# Supplementary Note: Side-Chain Swaps at the Interface Between a Minibinder and a Sphingomonadaceae Thermonuclease-Family Protein

The target is a thermonuclease family protein from Sphingomonadaceae, possibly one domain of a longer chain. The binder is an 82-residue helical minibinder.

Target sequence: MFSGVVRYVGDGDSLCIGPKGKPDRWVEVRLADFNAPELNERGGQRAKALLRQLAMGRRLVCTAGRRSYDRVVAACTRDGRAVGDELRRRGGTEGGR

Starting binder sequence: NFSVNDFDSVDVESEDFEDQIIFQINKARRKAGGKLADILFDGIAKLLKKLLKAGVSKKTIAETIKEAVRIAMEIVEKAKSQ

A model of the two together, with the target as the first chain:
Amino acid sequence: MFSGVVRYVGDGDSLCIGPKGKPDRWVEVRLADFNAPELNERGGQRAKALLRQLAMGRRLVCTAGRRSYDRVVAACTRDGRAVGDELRRRGGTEGGR
Amino acid sequence: NFSVNDFDSVDVESEDFEDQIIFQINKARRKAGGKLADILFDGIAKLLKKLLKAGVSKKTIAETIKEAVRIAMEIVEKAKSQ
Repeated sequence: MFSGVVRYVGDGDSLCIGPKGKPDRWVEVRLADFNAPELNERGGQRAKALLRQLAMGRRLVCTAGRRSYDRVVAACTRDGRAVGDELRRRGGTEGGR
Repeated sequence: NFSVNDFDSVDVESEDFEDQIIFQINKARRKAGGKLADILFDGIAKLLKKLLKAGVSKKTIAETIKEAVRIAMEIVEKAKSQ
């Protein structure tokens, strides 16, 4: 289990958390509970925008499943609410990837 | 896994712009690996600092650093094949 503030959103199911001004300590997270369309697919930019609206600048609490090099596959919560569930509630459409 | 296209996710409007660029540089450095990579990517980090100090636009900085990283990765890969 780990937590941090969202520093950027890479796409609709990827983001980076960590301390301000210390990018060597940031963790790139792939959301375990949401599968966004790719950025170049229909809905990819909208999914990125939704995740940014929900999470950018907010503290997330994540439960790590697997590490893959510089990324962690994790389920994350904001204020105790699953990010994937909040994305779906806000109309997030999942992709076929 | 690093691709130079990872620089396309950098938010030029963010207060964390510099740190996002540094994060991507560090990912590329780890992917490349080795002494030559360390030298090249140290130079790229210094270039970033100089561009920022010179007041170059964030869009131009991101594009310039992306190209510098692409070239550095190519050099390192070619050196490993020899």

Structures and outcomes alike are computed, not measured. Each stated change in binding reflects how a structure prediction model rates that variant's interface, and whether any of these designs binds in reality is unknown.

## The site and the starting contacts

Thermonucleases are enzymes that cut nucleic acids. The site modelled here on the target is mixed in character. R7, K20, K48 and R52 supply positive charge, while D24, E28 and D70 supply negative charge. Between them lie the aromatic rings of Y8 and W26, along with G10, C16, G21, P23, L39 and M56.

The starting binder meets this surface with the end of helix 1, the loop after it, and helix 2. In the model, binder S9 rests against target G10. Three loop acids form salt bridges with the target: D11 with R52, E15 with K20, and D16 with R7. On helix 2, the side chain of binder D19 hydrogen-bonds to the backbone of target G21 and lies against G21, P23 and W26. Further along, Q20 and F23 contact Y8 and W26, with F23 also reaching C16. I22 covers P23, Q24 hydrogen-bonds to Y8, K27 pairs with E28, and R30 pairs with D70.

## Helix 2 against G21, P23 and W26

The first mutant combines D19V and K27R, both on binder helix 2, and its predicted binding is weaker. The current lead therefore remains the starting design. There, D19 holds the backbone of target G21 and K27 pairs with target E28. The mutant is placed too uncertainly for its new contacts to be read. Valine cannot replace the hydrogen bond of D19, which may contribute, but the pair does not show which swap matters.

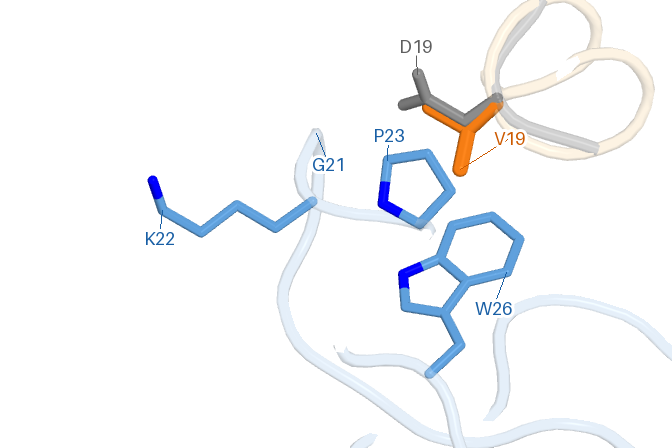
Close-up of D19V laid onto the earlier design's pose, with the old side chain in gray, the new one in orange, and target residues G21, K22, P23 and W26 in blue. Each close-up shows one of several predicted models, with close polar atoms joined by dashes; the description keeps to bonds found in a majority of the models.

The next mutant carries I22Y, one turn further into helix 2. Predicted binding is essentially unchanged, and the lead stays as it is. Isoleucine rests against target P23, and tyrosine does the same. A plausible reading is that proline offers a nonpolar surface that either side chain can cover.

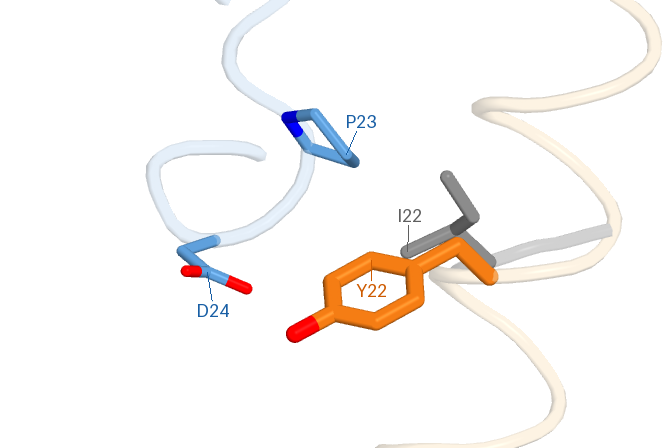
Close-up of I22Y, with target residues P23 and D24.

I22V tests a smaller side chain at the same binder position. Again the prediction hardly moves, and the swap is not carried forward. Valine keeps the contact with target P23, so the modest loss of bulk seems to be tolerated in this background.

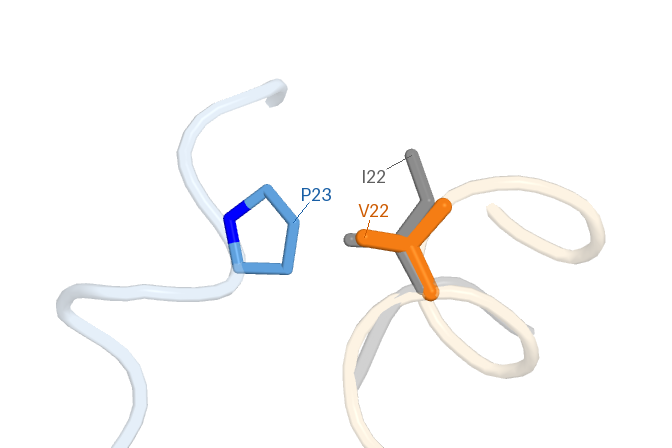
Close-up of I22V, with target residue P23.

D11N and D19I come together in the next mutant, one in the loop and one at the start of helix 2. It is predicted to bind more weakly, and the current lead is kept. Before the swaps, binder D11 forms a salt bridge with target R52, and D19 bonds to the backbone of G21. The mutant's own contacts cannot be read with confidence. Asparagine lacks the charge of D11 and isoleucine lacks the polar group of D19, so either loss could weigh here, and the two are not separated.

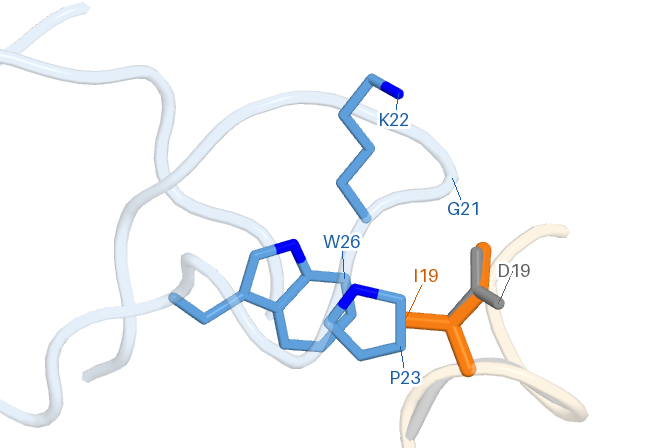
Close-up of D19I laid onto the earlier design's pose, with target residues G21, K22, P23 and W26.

## Along helix 2 and into the preceding loop

The next mutant joins Q24H on helix 2 with A72G on helix 4. Predicted binding is stronger, and both swaps enter the current lead. Q24 already hydrogen-bonds to target Y8; H24 keeps that bond and also lies against the tyrosine, as might be expected of one aromatic ring beside another. Position 72 has no steady contact with the target before or after. Binder Q20 also gains a side-chain hydrogen bond to the backbone of target R7. Because the swaps arrive together, the gain cannot be assigned to Q24H alone.

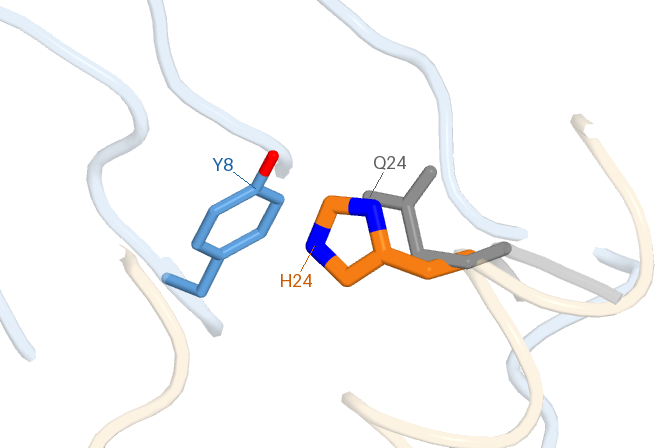
Close-up of Q24H, with target residue Y8.

D19F puts a large aromatic side chain at the start of helix 2. The mutant's predicted binding is much weaker, and the lead is unchanged. Aspartate's side chain bonds to the backbone of target G21 while touching P23 and W26. No reliable placement is available for phenylalanine, but it is bulkier and cannot make that hydrogen bond, which probably counts against it.

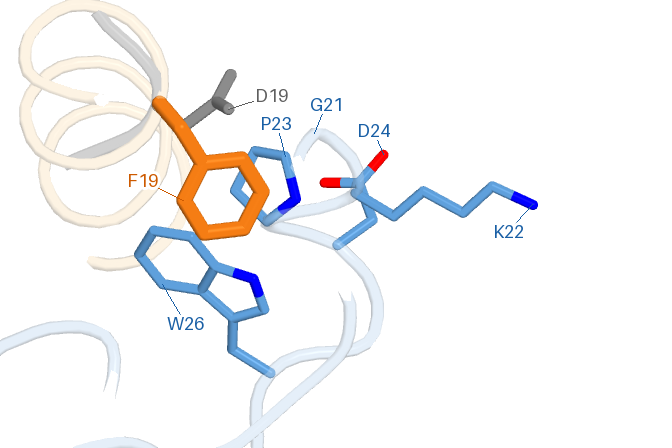
Close-up of D19F laid onto the earlier design's pose, with target residues G21, K22, P23, D24 and W26.

S14F, in the binder loop, gives weaker predicted binding, so serine stays. S14 only grazes target M56, and F14 finds no steady partner at all. Nearby, S9 gains a side-chain hydrogen bond to Y8 and a backbone one to K48, but loses its bond to the backbone of G10. Q20 gives up both its bond to the backbone of R7 and its contact with W26. The likely problem is a bulky ring that earns no contact of its own while neighboring contacts shift.

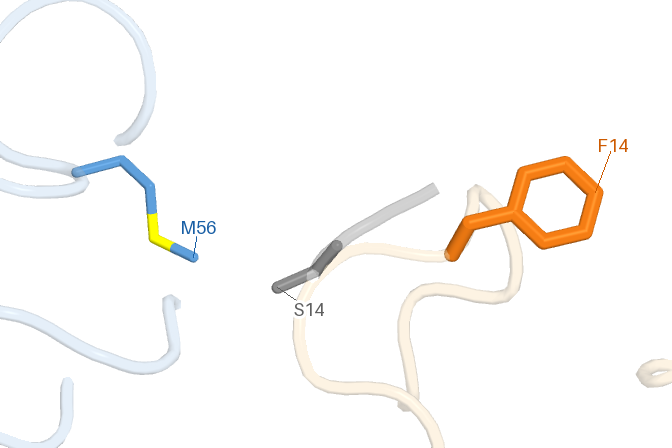
Close-up of S14F, with target residue M56.

K27R is made alone on helix 2, a swap between two positively charged side chains. Predicted binding is weaker, and K27 is retained. Lysine pairs with target E28; arginine pairs with both E28 and D70. F23 also gains contact with P23, yet H24 loses its hydrogen bond to Y8. That lost bond may offset the extra charge pairing, though the contacts do not settle the matter.

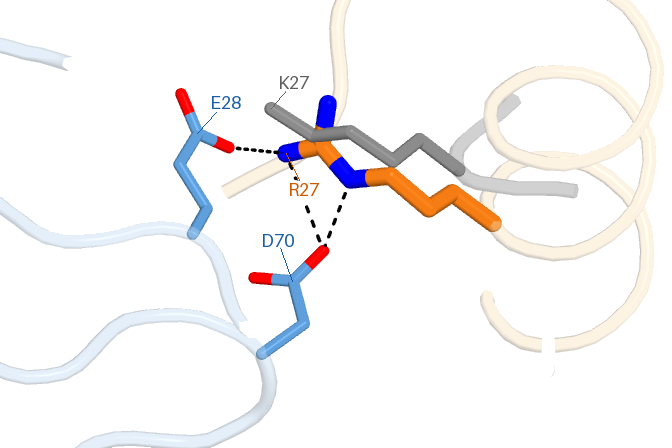
Close-up of K27R, with target residues E28 and D70.

The next mutant pairs S14N in the loop with R30W on helix 2. The model predicts weaker binding, and neither swap is kept. N14 grazes target M56 just as serine does. R30, which has no steady contact in the current lead, becomes a tryptophan that only brushes Y69. Meanwhile, the side chains of S9 and Q20 lose their bonds to the backbones of G10 and R7, respectively. Those losses may explain the result, but the share of each swap is unknown.

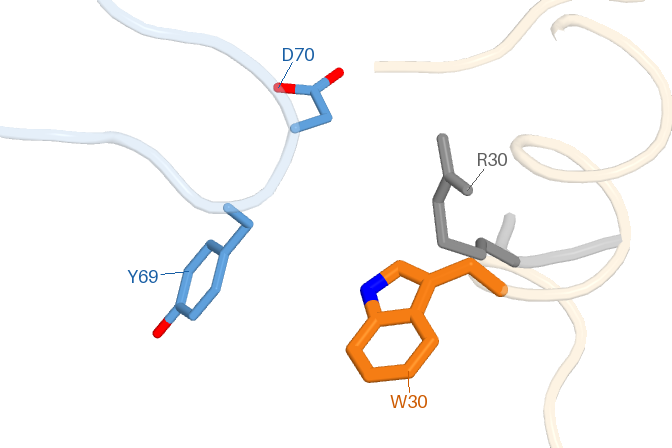
Close-up of R30W, with target residues Y69 and D70.

## The loop, the end of helix 1 and the outer side of helix 2

E15V replaces a charged loop residue with a nonpolar one. Predicted binding is stronger, and V15 joins the current lead. The salt bridge between E15 and target K20 disappears, and valine makes no steady contact in its place. The backbone of binder S9 now hydrogen-bonds to target K48. This shows that the K20 salt bridge is dispensable in the model, but the contacts do not clearly explain why losing it helps.

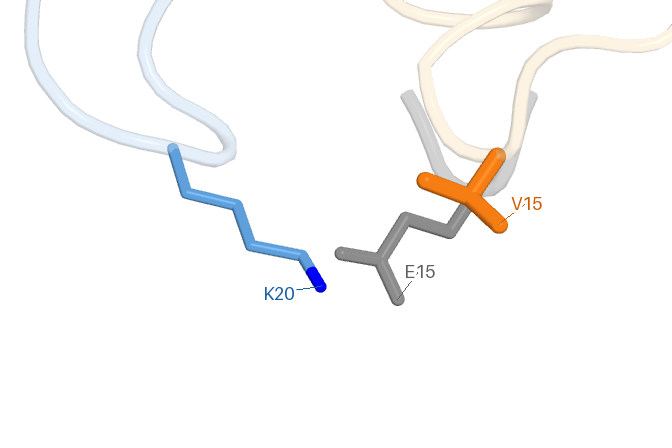
Close-up of E15V, with target residue K20.

I22V is made again, now in the updated background. This time predicted binding is much weaker, and isoleucine stays. Both side chains rest against target P23, so the listed contacts do not account for the drop. Since the same swap was neutral earlier, its effect appears to depend on the surrounding design.

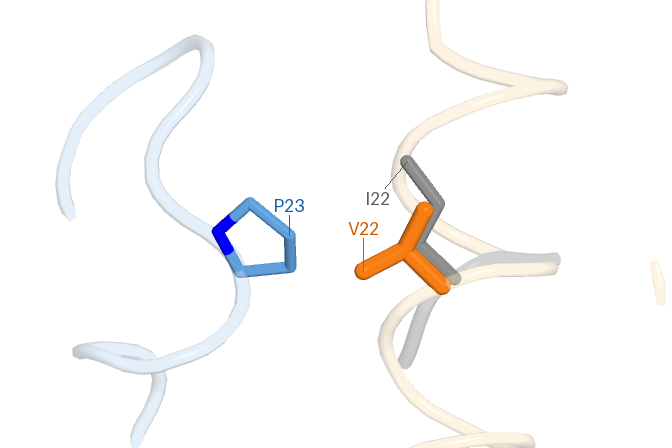
Close-up of I22V in the updated background, with target residue P23.

S9N, at the end of helix 1, yields stronger predicted binding and becomes part of the current lead. Serine touches target Y8 and G10, its side chain bonds to the backbone of G10, and its own backbone bonds to K48. With asparagine, only the backbone bond to K48 remains, and F23 also loses contact with Y8. Fewer contacts accompany a better prediction, so the reason for the gain is not visible here.

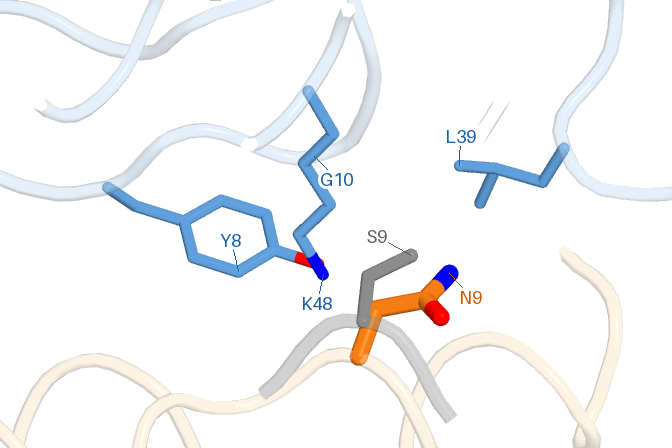
Close-up of S9N, with target residues Y8, G10, L39 and K48.

N26Q lengthens a polar side chain on helix 2. Predicted binding stays about level, and the lead does not change. N26 only skims target D24, whereas Q26 lies against it and hydrogen-bonds to its backbone. The longer side chain plausibly allows the added reach, but the new bond brings no predicted benefit.

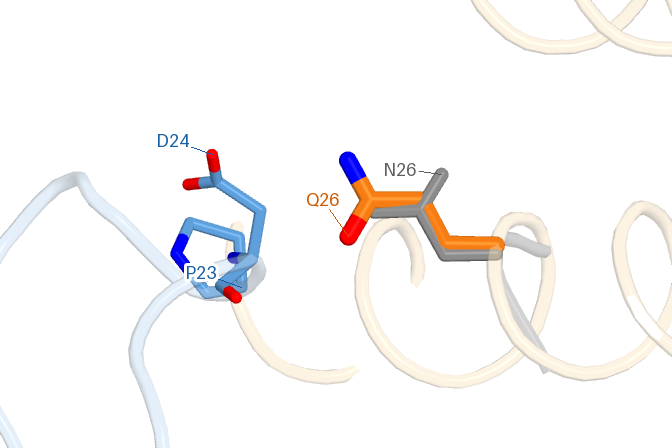
Close-up of N26Q, with target residues P23 and D24.

## The polar center and its two flanks

D16E in the loop and Q20R on helix 2 are made together. Predicted binding is far weaker, and both original residues remain. In the current lead, D16 lies only lightly near target R7, K20 and M56, while Q20 bonds to the backbone of R7 and rests against Y8 and W26. The mutant's contacts are too uncertain to interpret. Arginine would add positive charge close to target R7, a plausible source of repulsion, but the part played by D16E cannot be separated.

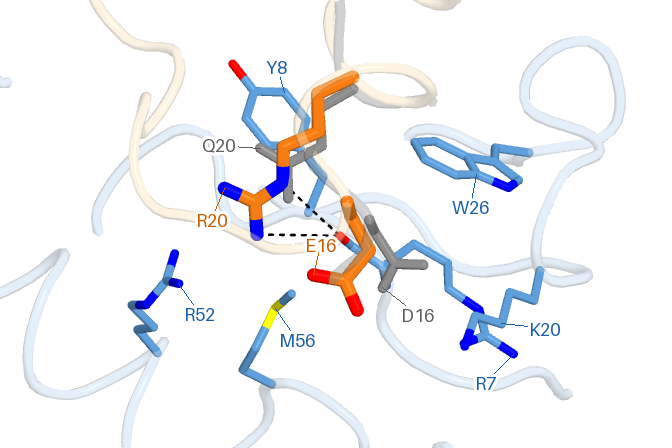
Close-up of Q20R and D16E, with target residues R7, Y8, K20, W26, R52 and M56.

Q20I tests a nonpolar side chain at the same helix 2 position. Binding is predicted to be weaker, so glutamine stays. Isoleucine still rests against target Y8 and W26, but the hydrogen bond to the backbone of R7 is gone. New contacts elsewhere, N9 with L39 and D16 with K20, do not make up the difference. The simplest inference is that Q20 contributes through its polar group as well as its bulk.

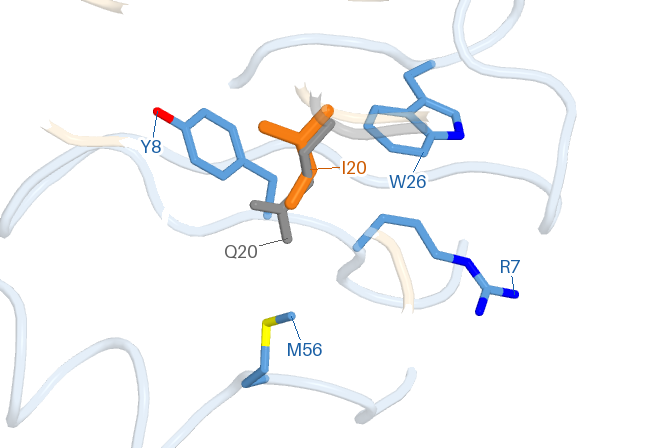
Close-up of Q20I, with target residues R7, Y8, W26 and M56.

S14D introduces a negative charge in the loop. Predicted binding is stronger, and D14 enters the current lead. Serine merely grazes target M56; aspartate forms a salt bridge with R52. Elsewhere, N9 gains contact with G10 and L39, and V10 with Y8. Opposite charges meeting at R52 offer a natural explanation, one that neither phenylalanine nor asparagine could provide at this position.

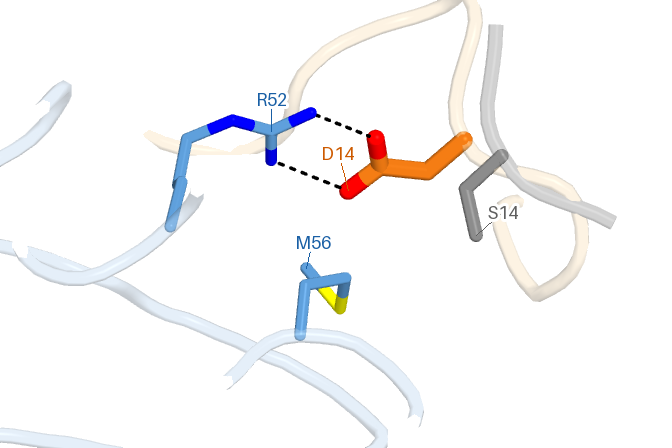
Close-up of S14D, with target residues R52 and M56.

D19P places a rigid, nonpolar residue at the start of helix 2. The result is much weaker predicted binding, and D19 is kept. Proline still touches target P23 and W26, but the contact with G21 and the hydrogen bond to its backbone are lost. F23 regains Y8, while V10 loses it; D11 no longer lies against R52, and D16 loses its salt bridge with R7. Proline's side chain cannot form the missing hydrogen bond, which probably explains part of the drop.

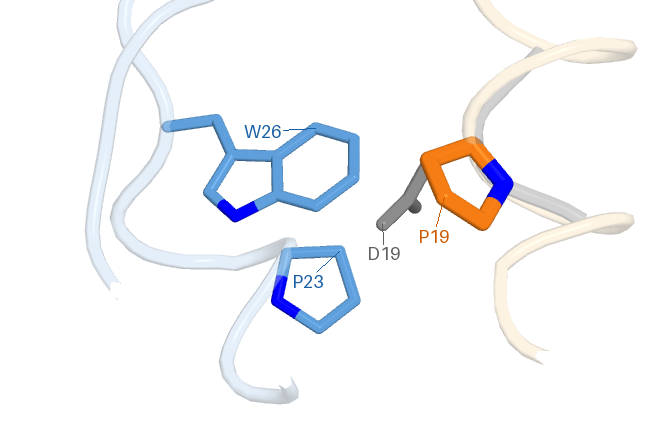
Close-up of D19P, with the old binder laid onto the new pose and target residues P23 and W26 shown.

## The resulting design

The best design overall is the lead carrying Q24H, A72G, E15V, S9N and S14D. Its predicted binding is far stronger than that of the starting design, and its modelled interface is confident.

Final binder sequence: NFSVNDFDNVDVEDVDFEDQIIFHINKARRKAGGKLADILFDGIAKLLKKLLKAGVSKKTIAETIKEAVRIGMEIVEKAKSQ

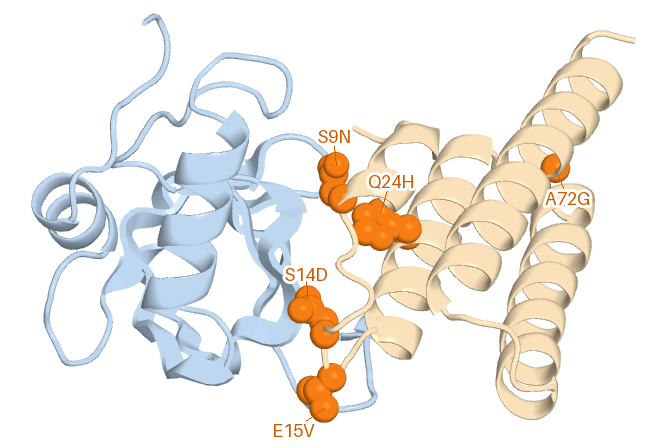
The whole final complex, with the target in pale blue, the binder in pale orange, and the side chains that differ from the start as orange spheres.

## What this target wants from a binder

The predictions favor a polar, hydrogen-bonding side chain at the start of helix 2. D19 reaches the backbone of target G21 while touching P23 and W26. Phenylalanine and proline each do much worse there alone; valine and isoleucine also appear in weaker mutants, though alongside other swaps. Nonpolar contact by itself does not seem to be enough.

Q20 follows a similar pattern. Glutamine combines contact with Y8 and W26 with a bond to the backbone of R7, and isoleucine keeps only the former. Arginine is best avoided there, with the caveat that it was tried only together with D16E.

Around the target's basic residues, the predictions favor well-placed acids rather than acids everywhere. D14 pairs with R52 and helps, and in the final model D11 pairs with K48 and R52, and D16 with R7. The cases for keeping D11 and D16 are suggestive only, because their swaps came with others. At position 15, valine is favored over glutamate despite the lost salt bridge with K20.

Beside Y8, histidine at position 24 is a reasonable choice, although its benefit is not separated from that of A72G. Near E28, lysine at position 27 is favored over arginine, even though arginine pairs with more acids. At position 9, asparagine is favored over serine for reasons the contacts leave open.

Against P23, a nonpolar side chain at position 22 suits the surface. Isoleucine is the safer choice: tyrosine was neutral when tried, but valine went from neutral to much worse as the background changed. Position 26 accepts asparagine or glutamine about equally. The broader lesson is that an added contact is not always an improvement, and a swap judged in one background deserves another look when its neighbors change.